The target was a bacterial sulfur relay protein of the TusE/DsrC/DsvC family.

Target sequence: MPTISVSNTRINVDDEGYLIDFQSWNETVARALAEREGLGELTKDRMDILQFMRDYYKRFNSFPIVQAVCKNLHQSKDCTYEQFPDPLKAWKVAGLPKPTTEVFALLRHNL

Starting minibinder: NPKAKKLHREALKLILKAAKIKREGGESEEGRKKLKEIRKKLEKIGKEYEKLPVSEEEKKRFADNLEFHMKQFSPN

Backbone model:
Amino acid sequence: MPTISVSNTRINVDDEGYLIDFQSWNETVARALAEREGLGELTKDRMDILQFMRDYYKRFNSFPIVQAVCKNLHQSKDCTYEQFPDPLKAWKVAGLPKPTTEVFALLRHNL
Amino acid sequence: NPKAKKLHREALKLILKAAKIKREGGESEEGRKKLKEIRKKLEKIGKEYEKLPVSEEEKKRFADNLEFHMKQFSPN
Repeated sequence: MPTISVSNTRINVDDEGYLIDFQSWNETVARALAEREGLGELTKDRMDILQFMRDYYKRFNSFPIVQAVCKNLHQSKDCTYEQFPDPLKAWKVAGLPKPTTEVFALLRHNL
Repeated sequence: NPKAKKLHREALKLILKAAKIKREGGESEEGRKKLKEIRKKLEKIGKEYEKLPVSEEEKKRFADNLEFHMKQFSPN
């Protein structure tokens, strides 16, 4: 089973980079995932978006839309795109399970 | 349940369409009209979902998700 290591933290991800243990996610795990995806610093604004996506998923078993994320976080209208130009990477860094083919296609079109 | 899966897909498509309209011109008269039509379609989907042979928890989660999104694209 592949793992990643950042700052001496080992994280179990699948072959595509999706976090295996949903409950293991925390700020350290998120930063390790972000490094794997080639993202820069997880600023507070970025972390707020990731935490919102996780809270949304826990509550609704569903994909959050950009307007819902940004409005509820009081960030700019296009905050998700500004912070994460590839929303699939935001999804992975939030530690969410691999989307179904349908959800994946819709996620990509939301760009 | 395949009917539930279909209603989830239809609802998601409408929600994403509403989000695009809101982002690109939701303040215009035409944009507001389109958003109102989408709201009506989502309400119909919600009523159809309530009729499905699925758990009450699943019905509540679906209804709450629709309400959450419809609130996000309510008129200014």

All structures and effects on binding described here were computed by a prediction model, not measured in a laboratory.

The first step was Arg61Tyr, in binder helix 3, where the arginine lay against target Phe60 and Asn61. The modelled interaction got weaker. The variant could not be placed reliably, so contacts offered no explanation, and the starting design remained the reference, the best design so far.

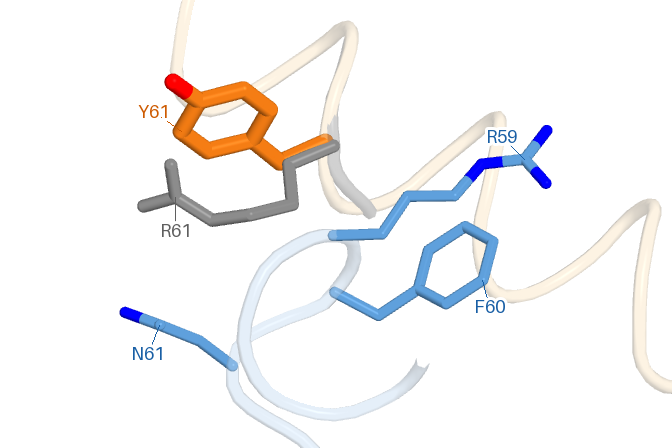
Arg61Tyr overlaid on the earlier pose, with the old side chain gray, the new one orange, and target Arg59, Phe60 and Asn61 blue. In every panel, a dashed line is a polar contact in that particular model; some don't hold up in repeat predictions, and the text doesn't count them.

Leu12Glu replaced a helix 1 leucine that touched target Leu106. The calculation disfavored it and gave no dependable binding mode. A charge was probably costly beside that nonpolar side chain.

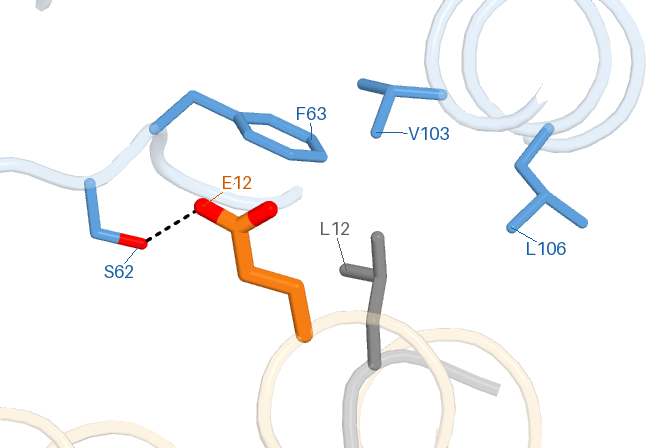
Leu12Glu with target Ser62, Phe63, Val103 and Leu106.

The next step combined Arg23Gln, Asn65Ile, Phe68Tyr and Gln72Glu. Binder Arg23, in helix 1, only grazed the target. In helix 3, Asn65 hydrogen-bonded to target Tyr56 and touched Phe60, Phe68 met target Tyr56, Phe60 and Ala68, and Gln72 touched target Ala68 and hydrogen-bonded to Asn72. The set was predicted to diminish binding. Its pose was uncertain, and no single mutation could be blamed.

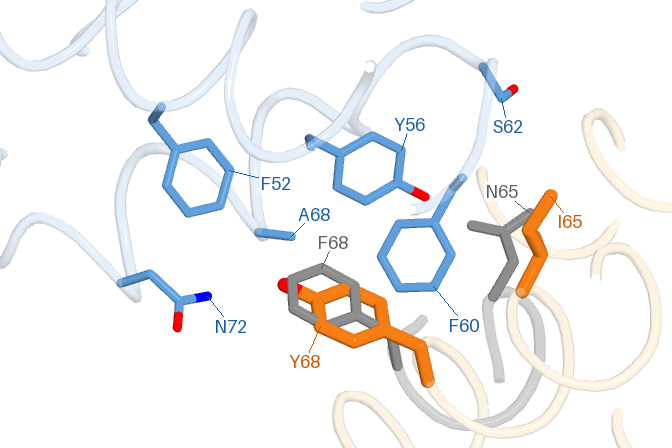
Phe68Tyr and Asn65Ile with target Tyr56, Phe60, Ala68 and Asn72.

Asn65Tyr changed only the asparagine beside target Tyr56 and Phe60. The modelled interaction got stronger, and this became the reference. The tyrosine gave up the hydrogen bond and rested against target Phe60 and Ser62, where its ring plausibly offered a broader packing surface. Elsewhere, binder His8 gained a hydrogen bond to target Ser62, and target Arg59 gained packing from binder Arg61 and a salt bridge from Asp64, although binder Leu12 left target Leu106.

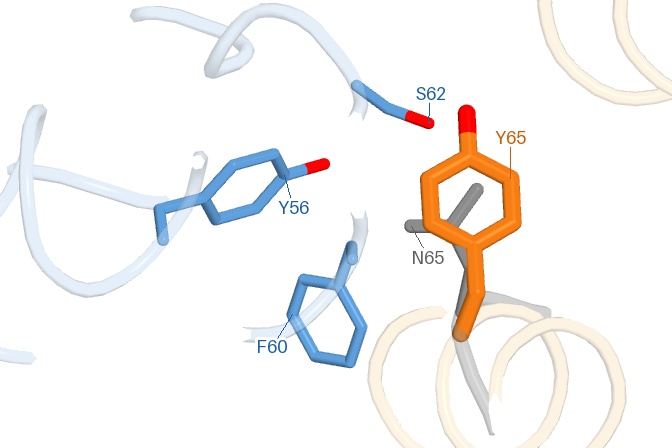
Asn65Tyr with target Tyr56, Phe60 and Ser62.

Gln72Leu replaced a glutamine that hydrogen-bonded to target Asn72 and had a backbone hydrogen bond with Lys71. Predicted binding was about the same, and the reference stayed. Leucine kept the backbone bond and leaned on target Ala68 and Lys71, perhaps an even trade for the lost polar contact.

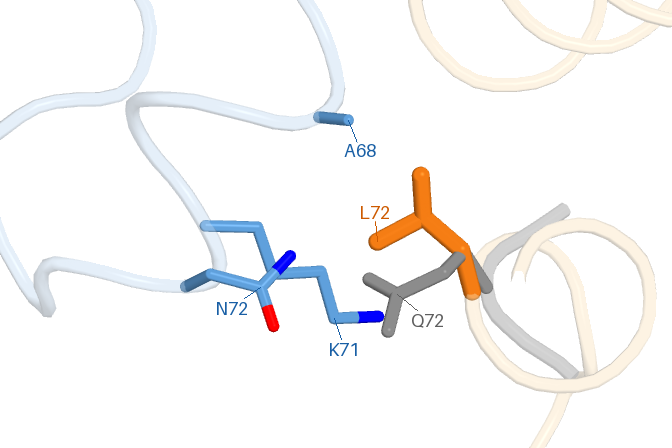
Gln72Leu with target Ala68, Lys71 and Asn72.

Glu56Ser altered a helix 3 residue with no lasting target contact. It was expected neither to help nor to hurt, and was not kept. Serine also stayed clear of the target, and the loss of a close approach between the like charges of binder Lys22 and target Lys71 brought no evident benefit.

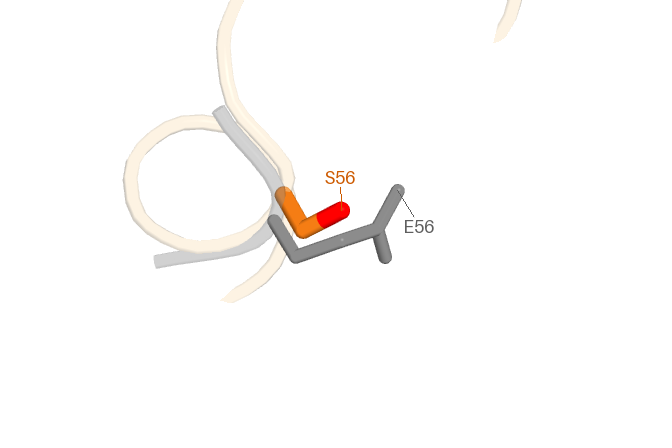
Glu56Ser, with no target residue near enough to draw.

Met70Lys changed another helix 3 residue outside the interface. The calculation was indifferent, so methionine stayed. Lysine found no partner on the target either.

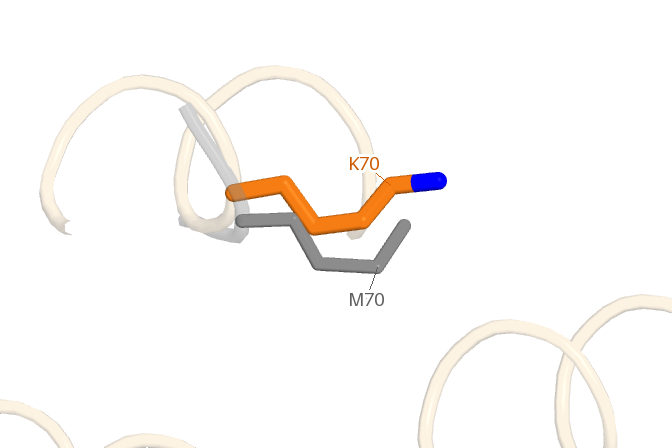
Met70Lys, with no target residue within drawing range.

Phe68Ala removed the binder ring that sat against target Tyr56, Phe60 and Asn72. The variant was expected to be a much weaker binder. No trustworthy pose emerged, suggesting that a methyl group could not cover this aromatic patch.

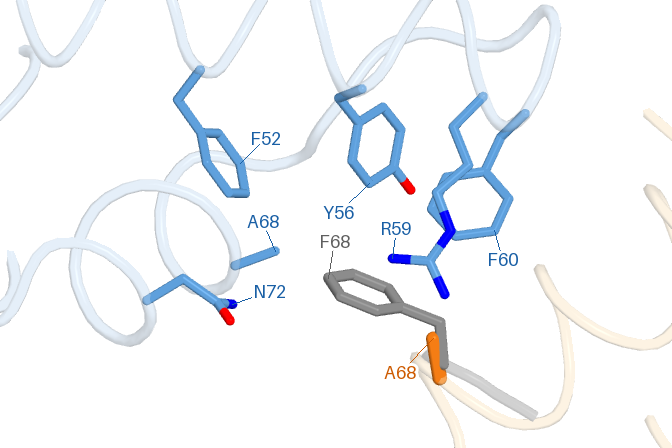
Phe68Ala with target Phe52, Tyr56, Phe60 and Asn72.

Tyr65Pro exchanged the ring lying on target Phe60 and Ser62. It was strongly disfavored by the calculation, which found no convincing complex. Besides losing that packing, proline lacks a backbone amide hydrogen and may have distorted helix 3.

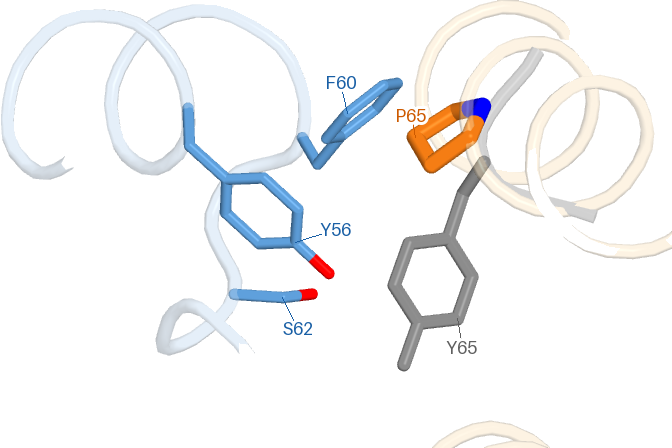
Tyr65Pro overlaid on the earlier pose, with target Tyr56, Phe60 and Ser62.

Arg9Leu, in helix 1, replaced an arginine that both touched and formed a salt bridge with target Glu102. It was predicted to boost binding and joined Tyr65 in the reference. Leucine still touched Glu102, and binder Leu12 regained target Leu106. The salt bridge was apparently worth less than nonpolar packing along this target helix.

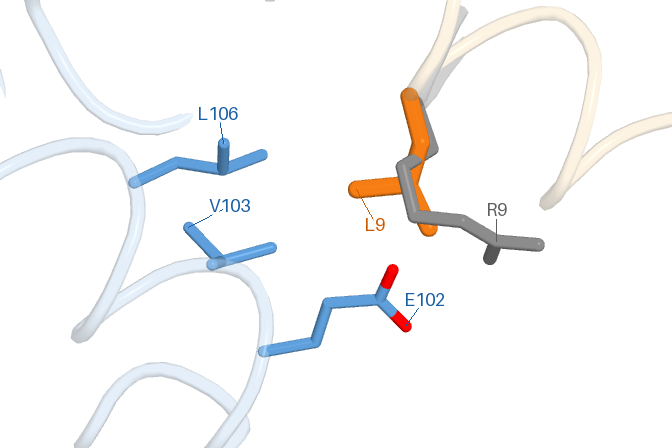
Arg9Leu with target Glu102, Val103 and Leu106.

Tyr65Ile returned to the tyrosine against target Phe60 and Ser62. The modelled interaction got far weaker, with no reliable placement. Hydrophobicity alone seemed insufficient, since a β-branched side chain has neither the reach nor the flat face of a ring.

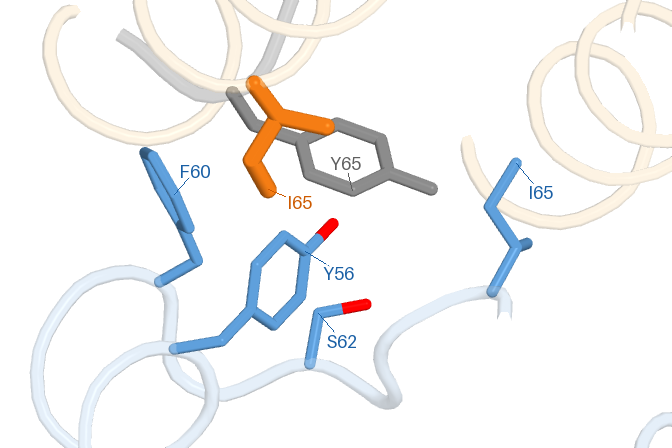
Tyr65Ile with target Tyr56, Phe60, Ser62 and Ile65.

Lys22Gln, Glu43Lys, Gln72Leu and Phe73Asn came together. Binder Lys22 in helix 1, Glu43 in helix 2 and Phe73 in helix 3 had no persistent target contacts, and Gln72 now only brushed target Lys71 and Asn72. The combination was favored by the calculation, and all four mutations entered the reference.

Binder Gln22 hydrogen-bonded to target Gln67 and Lys71, while Leu72 packed against both and against target Ala68, with a backbone hydrogen bond to Lys71. Binder Lys43 stayed out of contact and Asn73 scarcely reached target Gln67. Binder Leu9 also gained target Leu106, and binder Phe68 gained target Ala68. Gln22 and Leu72 may have cooperated, given that Gln72Leu alone had been neutral, but this step isolated neither.

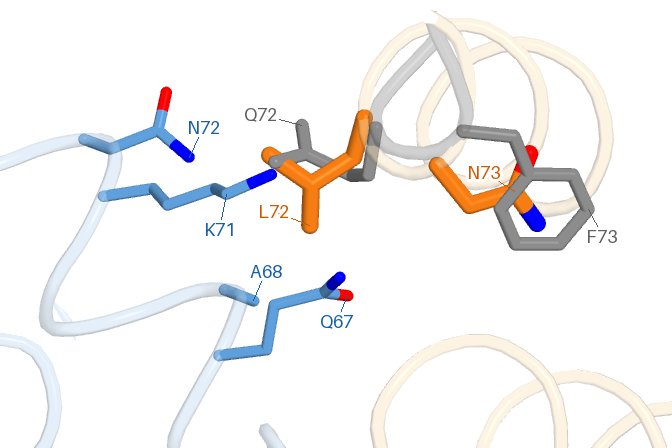
Gln72Leu and Phe73Asn with target Gln67, Ala68, Lys71 and Asn72.

Another step joined Ile15Phe, Leu16Met, Tyr65Phe and Leu72Gln. In helix 1, Ile15 grazed target Ile65, and Leu16 met target Ile65, Leu106 and Asn110; binder Tyr65 and Leu72 held the contacts already described. The set was expected to hurt binding greatly. Binder Phe15 settled on target Ile65, and Met16 and Phe65 kept their predecessors' partners, but Gln72 exchanged leucine's packing for a hydrogen bond to target Asn72. Binder Leu9, Gln22 and Phe68 lost target Leu106, Lys71 and Ala68, respectively. Position 72 was a plausible cause, though the other mutations could have contributed.

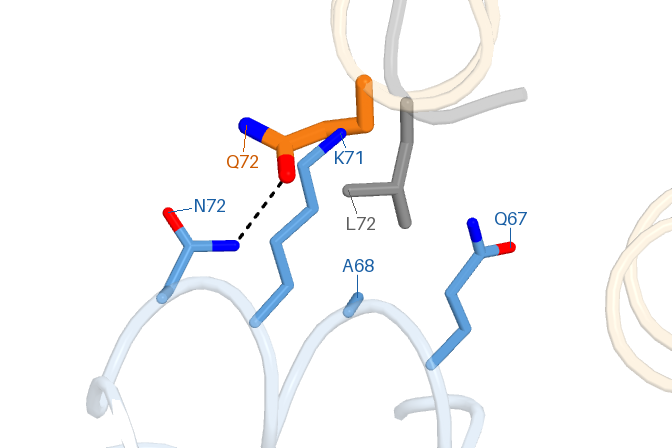
Leu72Gln with target Gln67, Ala68, Lys71 and Asn72.

Leu72Val shortened the side chain spanning target Gln67, Ala68 and Lys71. It was predicted to diminish binding sharply. Valine retained the backbone bond but packed only against Ala68, and binder Gln22 lost its bond to Lys71. New contacts from binder Leu12 and Ile15 to target Ile65 did not compensate, which suggested that leucine's reach mattered in this reference.

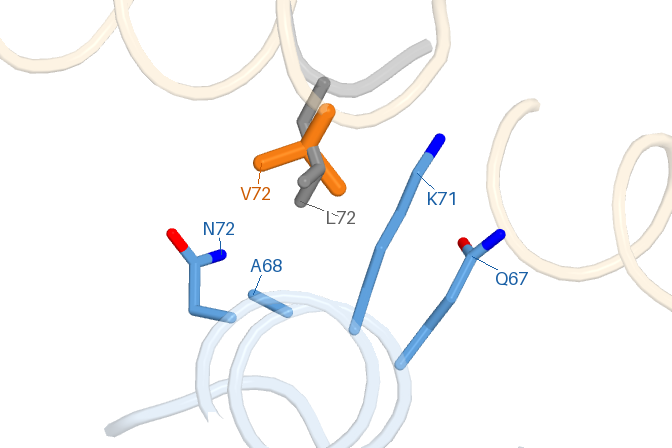
Leu72Val with target Gln67, Ala68, Lys71 and Asn72.

Phe68Glu put an acid in place of the ring touching target Tyr56, Phe60, Ala68 and Asn72. The calculation disfavored it heavily. Glutamate kept Phe60 and formed a salt bridge with target Arg59, but binder Asp64 lost its own bridge there and binder Gln22 lost its hydrogen bonds. As with alanine, the missing aromatic surface was the likely cause.

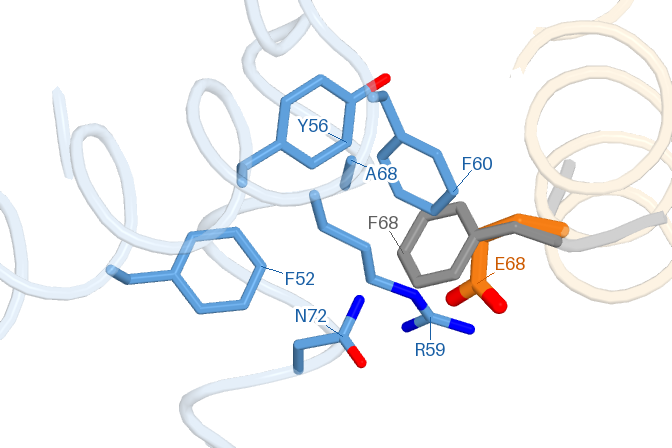
Phe68Glu with target Tyr56, Arg59, Phe60, Ala68 and Asn72.

Leu72Arg brought a long, charged side chain to the site on target Gln67, Ala68 and Lys71. This variant was expected to be a weaker binder. Arginine made no stable contact, binder Gln22 lost its hydrogen bonds, and binder Leu9 left target Leu106. Repulsion from Lys71 may have kept the arginine away.

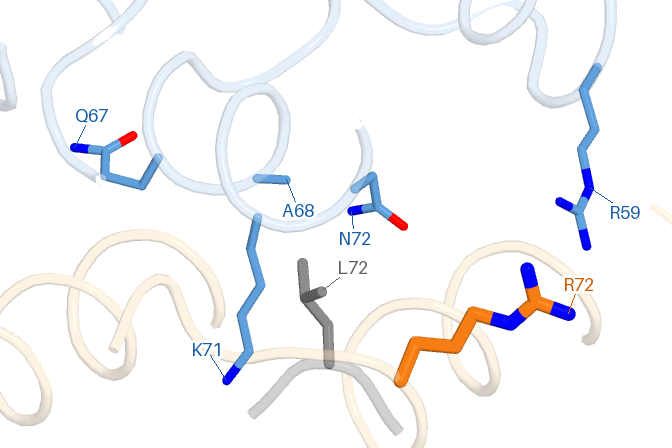
Leu72Arg with target Gln67, Ala68, Lys71 and Asn72.

Leu16Ile moved the branch point of the helix 1 residue touching target Ile65, Leu106 and Asn110. The modelled interaction was essentially unchanged, and leucine stayed. Isoleucine held only the latter two partners, while binder Phe68 lost target Ala68 and Asn72, and binder His69 lost target Ile65. The contacts did not explain why these losses were tolerated.

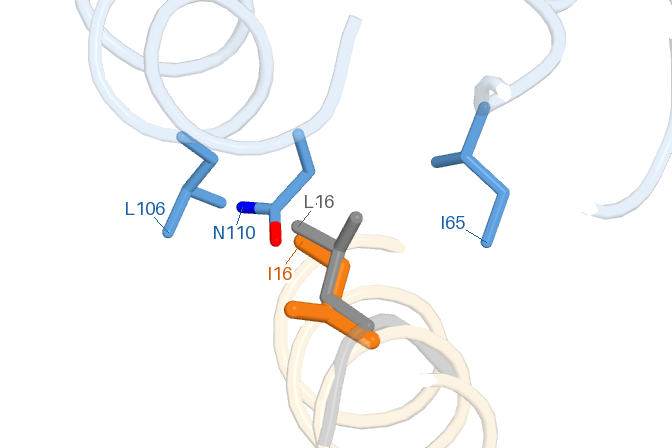
Leu16Ile with target Ile65, Leu106 and Asn110.

Gln22Glu, Glu50Arg, Arg61Lys and Tyr65Glu were made in one step. Binder Gln22 had bonded to target Gln67 and Lys71, and Glu50, in helix 2, had no regular partner. Arg61 had lain along target Arg59, Phe60 and Asn61, and Tyr65 against target Phe60 and Ser62. Together the mutations were expected to hurt, and none was kept.

Binder Glu22 held the bond to Gln67 and formed a salt bridge with Lys71, Arg50 remained unengaged, and Lys61 touched only Phe60. Binder Glu65 hydrogen-bonded to target Tyr56 and Ser62 and packed against Tyr56 and Phe60. However, binder Asp64 lost its bridge to target Arg59, and binder His69 no longer packed against target Tyr56 and Ile65. The new polar contacts seemingly failed to repay those losses, though individual effects could not be separated.

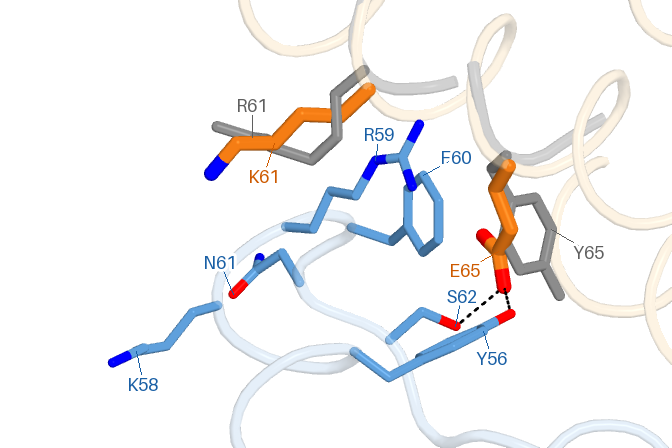
Tyr65Glu and Arg61Lys with target Tyr56, Arg59, Phe60, Asn61 and Ser62.

The best design carried Arg9Leu, Lys22Gln, Glu43Lys, Asn65Tyr, Gln72Leu and Phe73Asn. It was expected to be a much stronger binder than the start, and its interface was predicted with confidence.

Final design: NPKAKKLHLEALKLILKAAKIQREGGESEEGRKKLKEIRKKLKKIGKEYEKLPVSEEEKKRFADYLEFHMKLNSPN

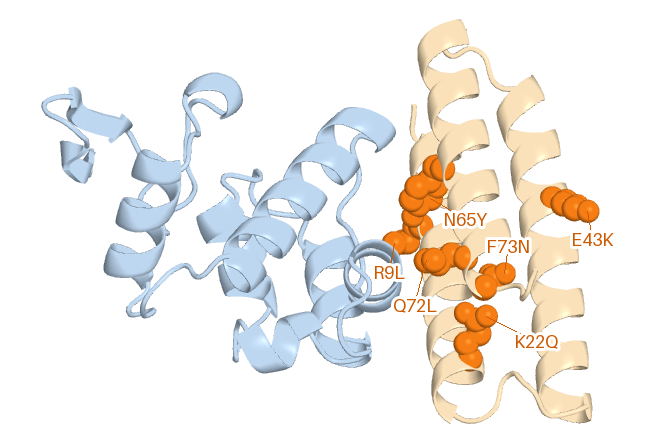
The whole final complex, with the target pale blue, the binder pale orange and side chains that differ from the start as orange spheres.

The predictions favored aromatic side chains on binder helix 3: Phe68 against target Tyr56 and Phe60, and Tyr65 against target Phe60 and Ser62. Binder Arg61, preferred over tyrosine, and Asp64 engaged target Arg59, while binder His69 hydrogen-bonded to target Tyr56. Around target Gln67, Ala68 and Lys71, the calculation preferred leucine at binder position 72, accompanied by a hydrogen-bonding glutamine at 22. Around target Leu106, it favored aliphatic residues at binder positions 9, 12 and 16, with isoleucine tolerated at 16.

The single mutations it disfavored also included glutamate at 12, proline or isoleucine at 65, alanine or glutamate at 68, and valine or arginine at 72. Lone changes outside the interface made little predicted difference, and variants that gained hydrogen bonds or salt bridges while giving up packing on helix 3 were expected to bind more weakly.